# A two-helix minibinder against a bacterial pyrophosphokinase

The binder covers a patch of helix and loop on 2-amino-4-hydroxy-6-hydroxymethyldihydropteridine pyrophosphokinase from Gammaproteobacteria. A tryptophan and several aliphatic side chains make the patch largely hydrophobic, with charged residues alongside. All structures and binding outcomes here are predictions from modeling, not measurements.

Target sequence: MNHAWLGIGSNVDPERNVRYAIDALRTAFPVIELSPLYRSRAVGFEGADFINLVAGVQTAMTPLELRTWLRNLEDNQGRDRGSPKFSNRVIDVDILLYDDTIMNHPDLVLPRPEILRFAHVLRPLADLSPDLAYPGDGRTIAELREWIALDESGLRPIDPGFLAWD

Starting binder: PDIYDALKPMDQILFLHVYMNKINEYKEEYGEEALTEENLAKLYPEAMEEFLERLEAWRAKKQ

Predicted structure:
């Protein structure tokens, strides 16, 4: 079994769409952990607020198999029968890390570069796995969060109650 | 040789964050008009010195 960290986000009906994605992940990956959830505002352009989180899962899939599985999840959730002409992705589920793998494949780059660029990725990842060593480097996620010091002021923790642990 | 070019790729990324943070702090204190080429050039060696001190301290903890 391998450990994968997944970045999850939505800005289209995000409570509903994040819940659907989490329910699908729970079904597919019985060993799963969730970070705190954050709401963030679109800055510098028009857009609805996002919900972002990180999930840690154990999986027997290879990185590319997992990427394909996640892409199918996104496509199935993004389908809209009788809907307008816009190509909408209502949910993103991205592989951030897969064990200590370093990969530069056209379809998958690990570690995902966005980890070091966006507070809505780095903050929930650090909440979940602060002591995890960044692949190919000697610093932990918590140390990198301190070094990078991304602006987190736009992130607001939110109550995960809409996920319903039924 | 430029110190930046001698840094490992990950340290180059981390340095650029330190430098950008110093620029943003300068902008907040003095306004966007203060972001002249001359002022940015003065901030660069300050950012590099701060970064190298943090890197040395971190490496010392790992020994």
């Amino acid at each position: 079994m391998n450990h994968a960290w997944l970045g999850i986000g939505s800005n289209v009906d995000p409570e509903r769409n994040v819940r659907y994605a989490i329910d699908a992940l729970r079904t597919a990956f019985p060993v799963i952990e969730l970070s705190p959830l954050y709401r963030s505002r679109a800055v510098g352009f028009e857009g609805a607020d996002f919900i972002n989180l990180v999930a840690g899962v154990q999986t027997a899939m290879t990185p590319l198999e997992l990427r394909t599985w996640l892409r199918n999840l996104e496509d199935n959730q993004g389908r809209d029968r009788g809907s307008p002409k816009f190509s909408n992705r209502v949910i993103d589920v991205d592989i951030l890390l897969y064990d200590d793998t370093i990969m530069n494949h056209p379809d998958l780059v690990l570690p995902r570069p966005e980890i070091l660029r966006f507070a809505h990725v780095l903050r929930p990842l650090a909440d979940l796995s602060p002591d995890l060593a960044y692949p190919g480097d000697g610093r932990t996620i918590a140390e990198l969060r301190e070094w990078i010091a991304l602006d987190e002021s736009g992130l607001r923790p939110i109550d995960p109650g809409f996920l319903a642990w039924d | 040789p430029d110190i930046y070019d001698a840094l490992k790729p990950m340290d180059q990324i981390l340095f650029l964050h330190v430098y950008m943070n110093k620029i943003n702090e300068y902008k907040e204190e003095y306004g966007e008009e203060a972001l002249t080429e001359e002022n940015l050039a003065k901030l660069y060696p300050e950012a590099m010195e701060e970064f190298l001190e943090r890197l040395e301290a971190w490496r010392a903890k790992k020994q």

Residues numbered above 100 belong to the target, and the rest to the 63-residue binder. Helix 1 of the binder lays Met10 and Leu14 on the hydrophobic surface, pairs Asp11 with Arg139, and hydrogen bonds to the target backbone through His17 and Asn21. Helix 2 surrounds Trp147 with Phe51, Arg54, Leu55 and Trp58. Each candidate is built on and compared with the template, the best design so far.

## The helices against Trp147

H17V/W58D gives a large predicted loss. In the template, His17 hydrogen bonds to the Leu116 backbone and rests on Ile148, while Trp58 covers Gly138, Arg139 and Trp147. Valine cannot make that bond and aspartate offers little nonpolar surface, so either could be responsible. The candidate has no reliable bound model.

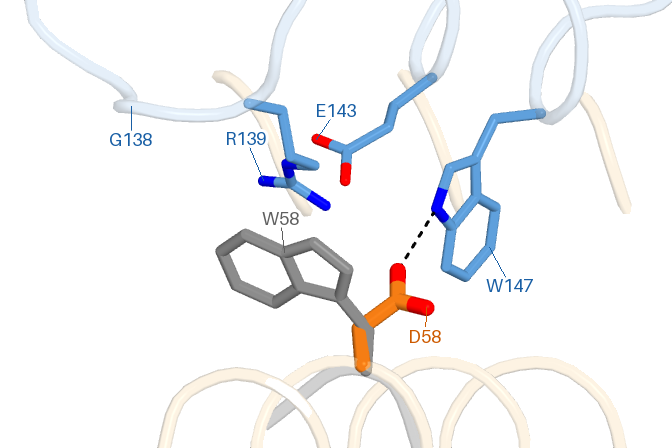
W58D beside target Gly138, Arg139, Glu143 and Trp147, with the old side chain in gray, the new one in orange and target residues in blue. Each close-up shows one of several predicted models, with close polar atoms joined by dashes; a bond that most other predictions lack is treated as absent in the text.

V18L/R54W also brings a large predicted loss. Val18 only grazes Trp147, and leucine finds no lasting contact. Trp54 lies against Trp147 as arginine does, so the added bulk reaches no new partner.

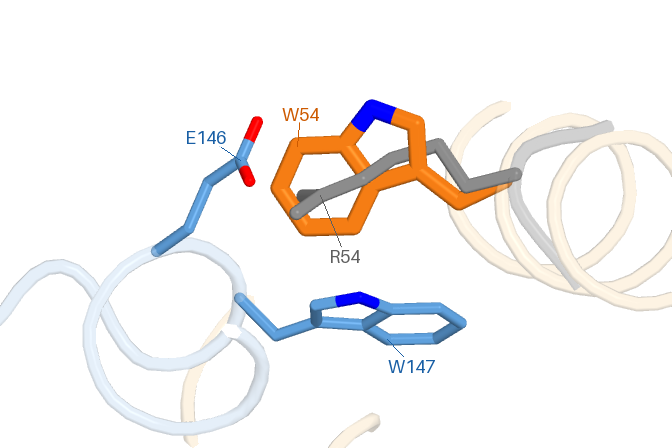
R54W with target Glu146 and Trp147.

F51M alone is a predicted loss. Methionine still touches Trp147, but a flexible chain probably fits the indole less well than a flat aromatic ring.

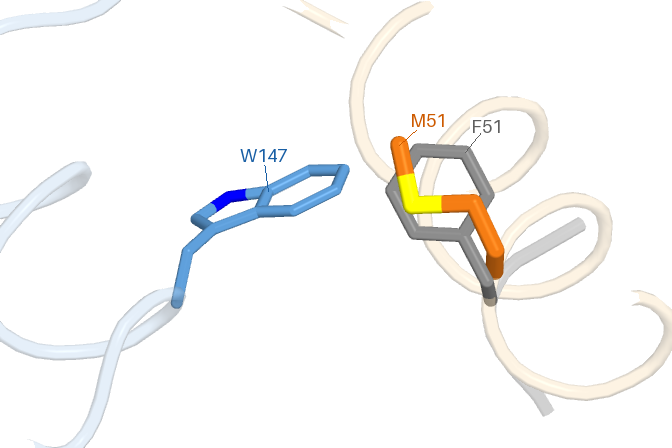
F51M next to target Trp147.

For D11E/R54K, the result is a large predicted loss. Both charges are conserved, yet no dependable pose emerges, leaving the fate of the Arg139 salt bridge and the Trp147 packing unknown. The longer acid may sit poorly at position 11, though the pair does not establish that.

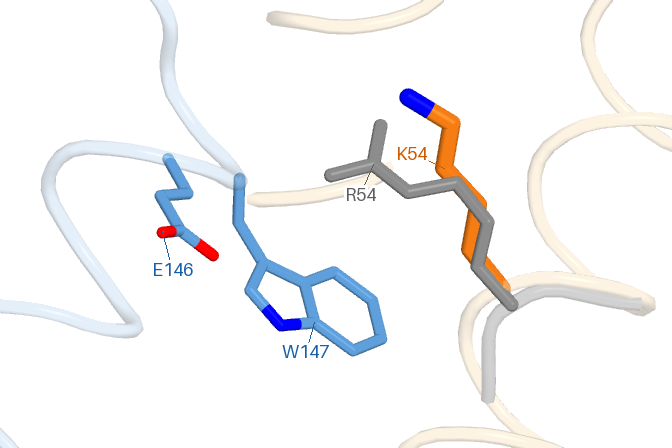
R54K near target Glu146 and Trp147, with the candidate laid onto the template's pose.

## Helix 2 and the Glu146 edge

P45D/R54K yields a predicted gain. Lys54 keeps arginine's contact with Trp147 and adds a salt bridge to Glu146, its carbon chain suiting the ring and its amine the acid. Neither residue at position 45 steadily touches the target, although replacing proline could help the helix, so the credit cannot be divided. Lys54 is evidently tolerated, which points to D11E in the preceding loss. Both substitutions enter the template.

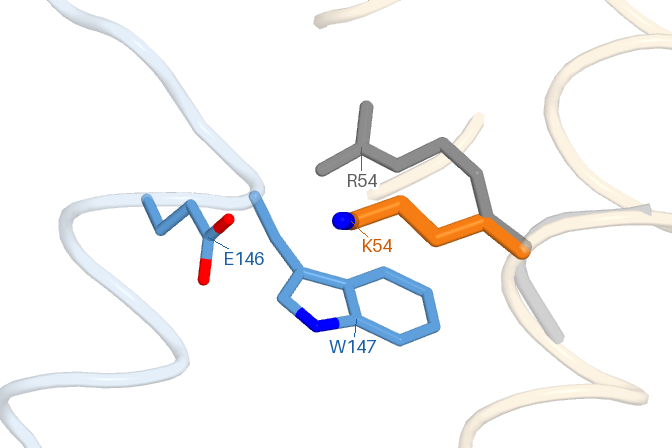
R54K alongside target Glu146 and Trp147.

L55Y produces a large predicted loss. Tyrosine contacts Trp147 as leucine does, but the Lys54 salt bridge to Glu146 disappears. The larger ring may shift how helix 2 sits.

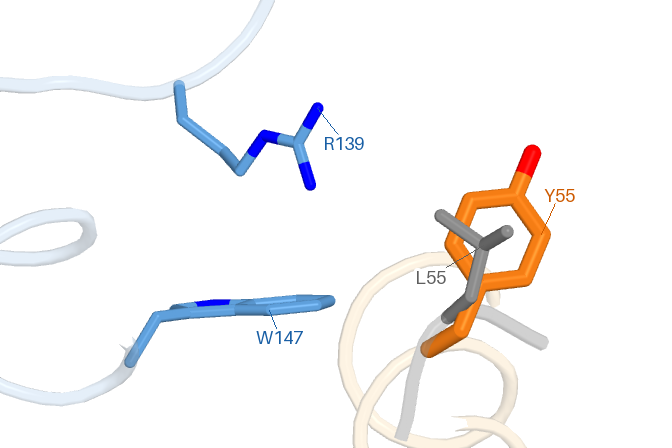
L55Y with target Arg139 and Trp147.

A large predicted loss follows H17M/L55F as well. Met17 retains the Ile148 contact but lacks histidine's hydrogen bond to the Leu116 backbone. Phe55 stays on Trp147, and the Lys54 salt bridge again goes missing, as with tyrosine. Either substitution could be costly.

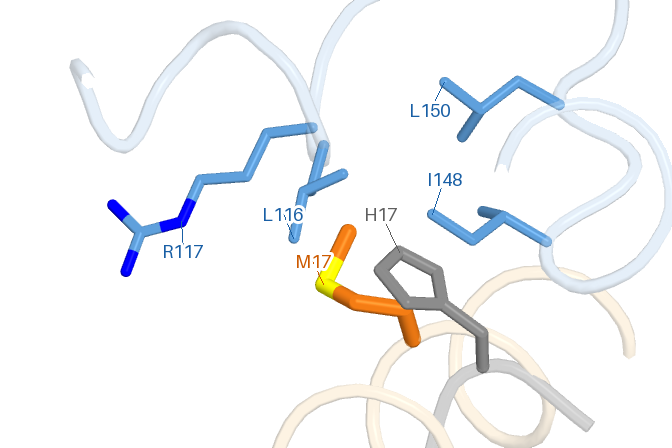
H17M among target Leu116, Arg117, Ile148 and Leu150.

N21S/F51L comes out as a large predicted loss. Serine, shorter than asparagine, gives up the hydrogen bond to the Ile148 backbone, while Leu51 meets Trp147 without an aromatic face. Leu14 also leaves Arg139 and Lys54 loses its salt bridge, suggesting a disturbance across both helices.

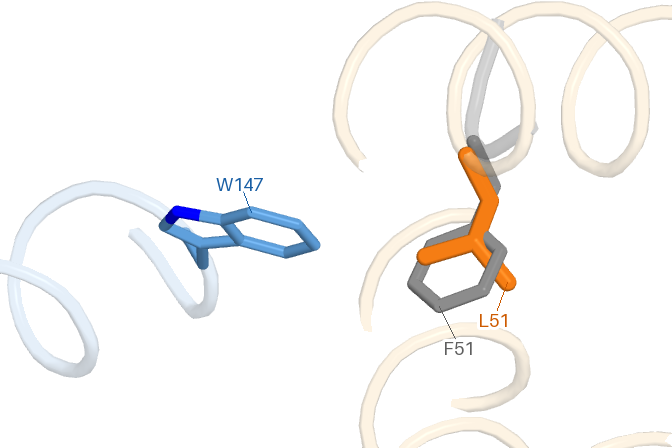
F51L against target Trp147.

With K54F/K62Q, the model returns a large predicted loss. Phenylalanine preserves the Trp147 contact but cannot pair with Glu146. Gln62 gives up only lysine's faint touch on Gly138, making position 54 the likelier cause.

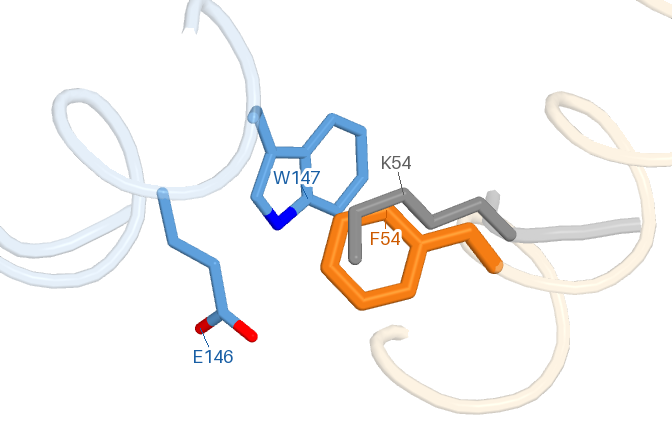
K54F beside target Glu146 and Trp147.

F51Y leaves predicted binding about unchanged. The ring stays on Trp147 and its new hydroxyl hydrogen bonds to Arg139. Asp11 is no longer close to the like-charged Asp137, but Leu14 loses contact with Trp147, so the effects may cancel. The template keeps Phe51.

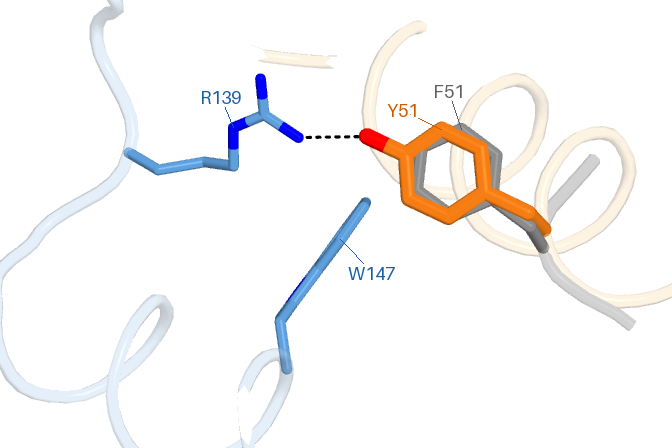
F51Y with target Arg139 and Trp147.

## Helix 1 from Arg139 to Leu150

M20R on its own earns a predicted gain. Met20 has no steady partner on the target, whereas arginine brushes Ile148, Ala149 and Leu150. Such light contacts do not fully explain the result, though a charged side chain may suit this partly exposed edge. Arg20 is carried forward.

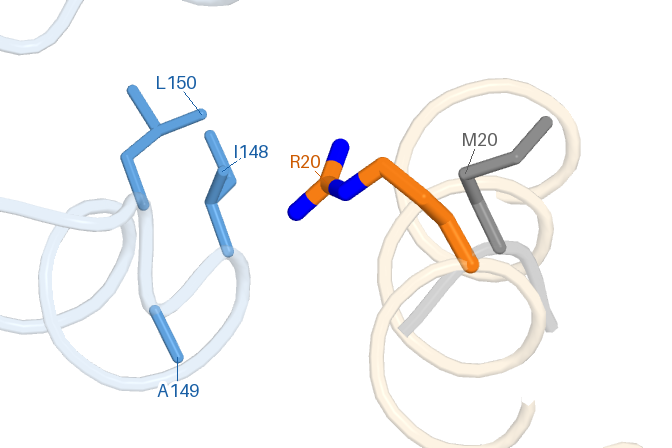
M20R near target Ile148, Ala149 and Leu150.

D11N/V18A registers a predicted gain. In the template, Asp11 forms a salt bridge with Arg139 but also lies close to the target's Asp137. Asparagine keeps a hydrogen bond to Arg139 and plausibly relieves the repulsion between the acids. Ala18 sheds a marginal Trp147 contact, and its share of the effect is unknown. Both join the template.

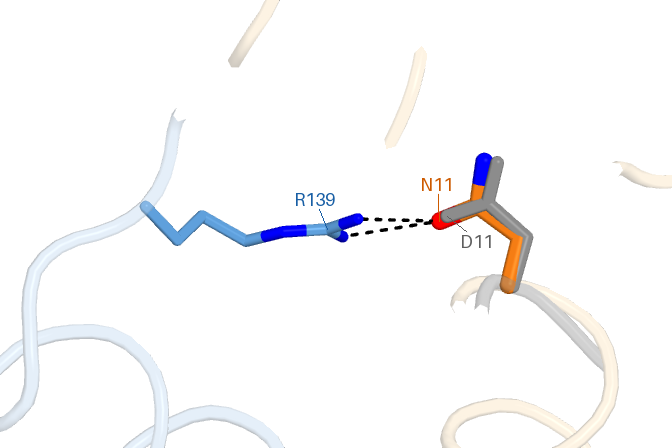
D11N next to target Arg139.

L14A/H17Y results in a large predicted loss. Leu14 sits centrally, against Arg139, Leu144, Trp147 and Ile148, and alanine would probably leave a hollow. Tyrosine meanwhile puts a longer ring where histidine bonds to the Leu116 backbone. With no trustworthy pose, both explanations remain inferences.

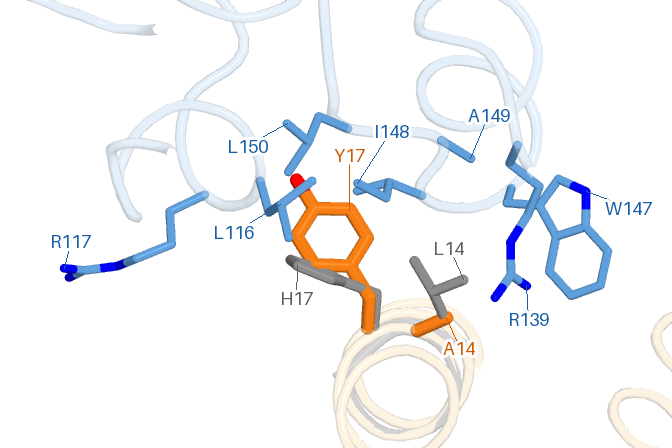
L14A/H17Y laid onto the template's pose, with target residues including Leu116, Arg139, Trp147 and Ile148.

## Around Arg139, Trp147 and Ile148

F51Y/L55N shows a predicted loss. Tyr51 remains on Trp147, but Asn55 trades leucine's packing there for a hydrogen bond to Arg139, and the Lys54 salt bridge breaks. Since F51Y alone is neutral on an earlier template, L55N is the stronger suspect.

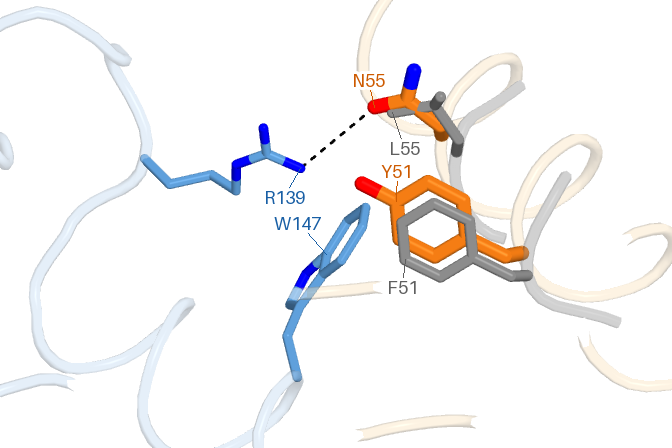
L55N and F51Y with target Arg139 and Trp147.

The outcome of K54F/K62H is a large predicted loss. Phe54 again touches Trp147 without engaging Glu146, while position 62 swaps a glancing contact with Gly138 for one with Glu143. A similar result with different residues at 62 strengthens the case for lysine at 54.

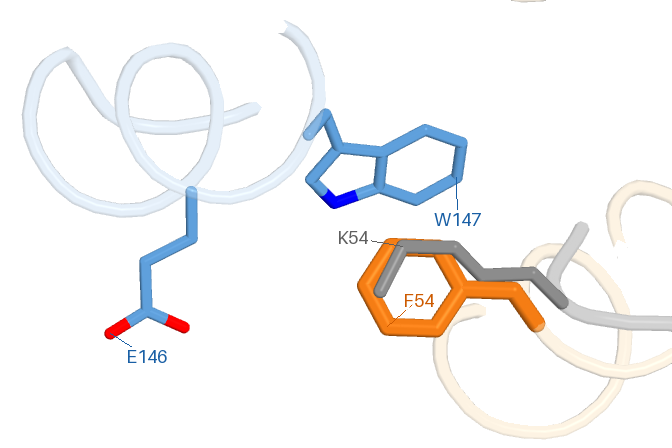
K54F near target Glu146 and Trp147.

H17N/F51M amounts to a large predicted loss. Asn17 still meets Ile148 but, although polar, does not reproduce histidine's backbone bond. Met51 stays on Trp147 and is already unfavorable alone. The Asn21 hydrogen bond, the Lys54 salt bridge and the Leu14 contact with Arg139 also vanish, suggesting that the binder shifts.

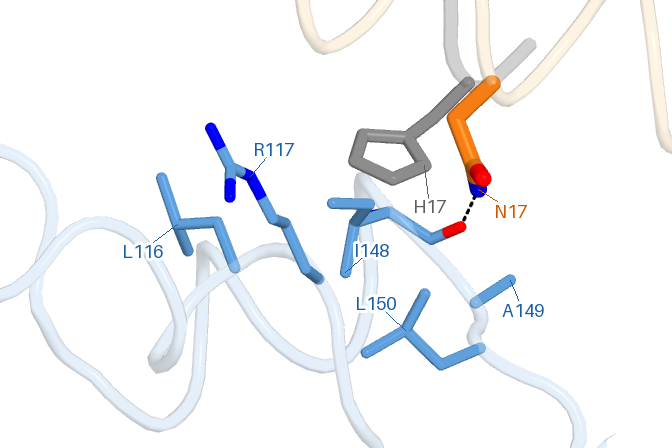
H17N among target Leu116, Arg117, Ile148, Ala149 and Leu150.

N11W/L55E leads to a large predicted loss. Trp11 only skims Asp137 and Arg139, abandoning asparagine's hydrogen bond. Glu55 keeps the Trp147 contact and forms a salt bridge with Arg139, while Ile13 reaches Arg117 and His17 reaches Leu150. These additions apparently fail to compensate, as Leu14 also parts from Arg139 and Leu144, and Lys54 from Glu146.

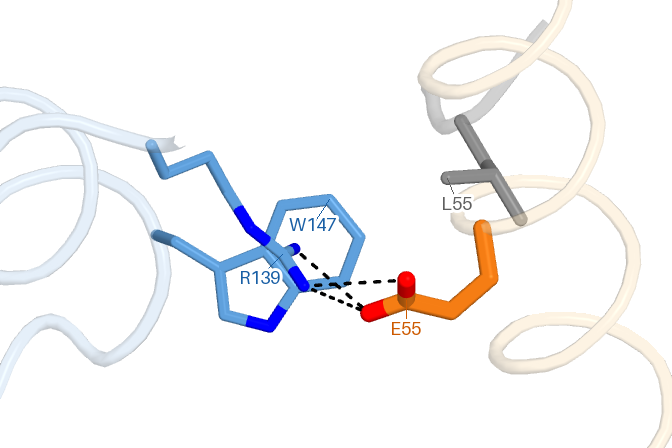
L55E with target Arg139 and Trp147.

## The whole interface

The best design carries D11N/V18A/M20R/P45D/R54K. It represents a large predicted gain over the start, and its interface is modeled with confidence.

Final binder: PDIYDALKPMNQILFLHAYRNKINEYKEEYGEEALTEENLAKLYDEAMEEFLEKLEAWRAKKQ

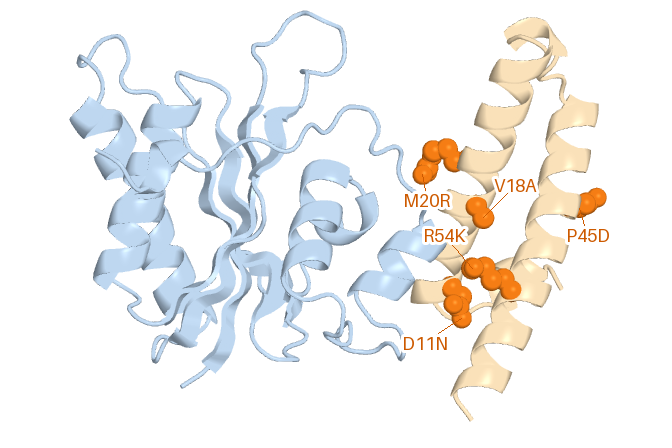
The final complex, with the target in pale blue, the binder in pale orange and side chains that differ from the start as orange spheres.

The predictions favor a closely fitted hydrophobic core. On helix 1, Met10 covers Leu116, Tyr134, Asp137 and Leu144, Ile13 adds to the Leu116 contact, and Leu14 fills the center. On helix 2, the target's Trp147 is best served by an aromatic ring at 51 and leucine at 55, with Trp58 packing alongside and hydrogen bonding to Glu143. Positions 10 and 13 are untested, and 14 and 58 change only in pairs.

Around that core, the models prefer His17 and Asn21 for bonding to the target backbone, neutral Asn11 beside Arg139 and Asp137, Lys54 spanning Trp147 and Glu146, and Arg20 at the edge. They argue against aromatics at 54 or 55, nonaromatic residues at 51, and replacing His17, though much of this evidence comes from paired substitutions. Reaching for Arg139 from position 51 or 55 brings no predicted gain, and in each case an existing contact is lost.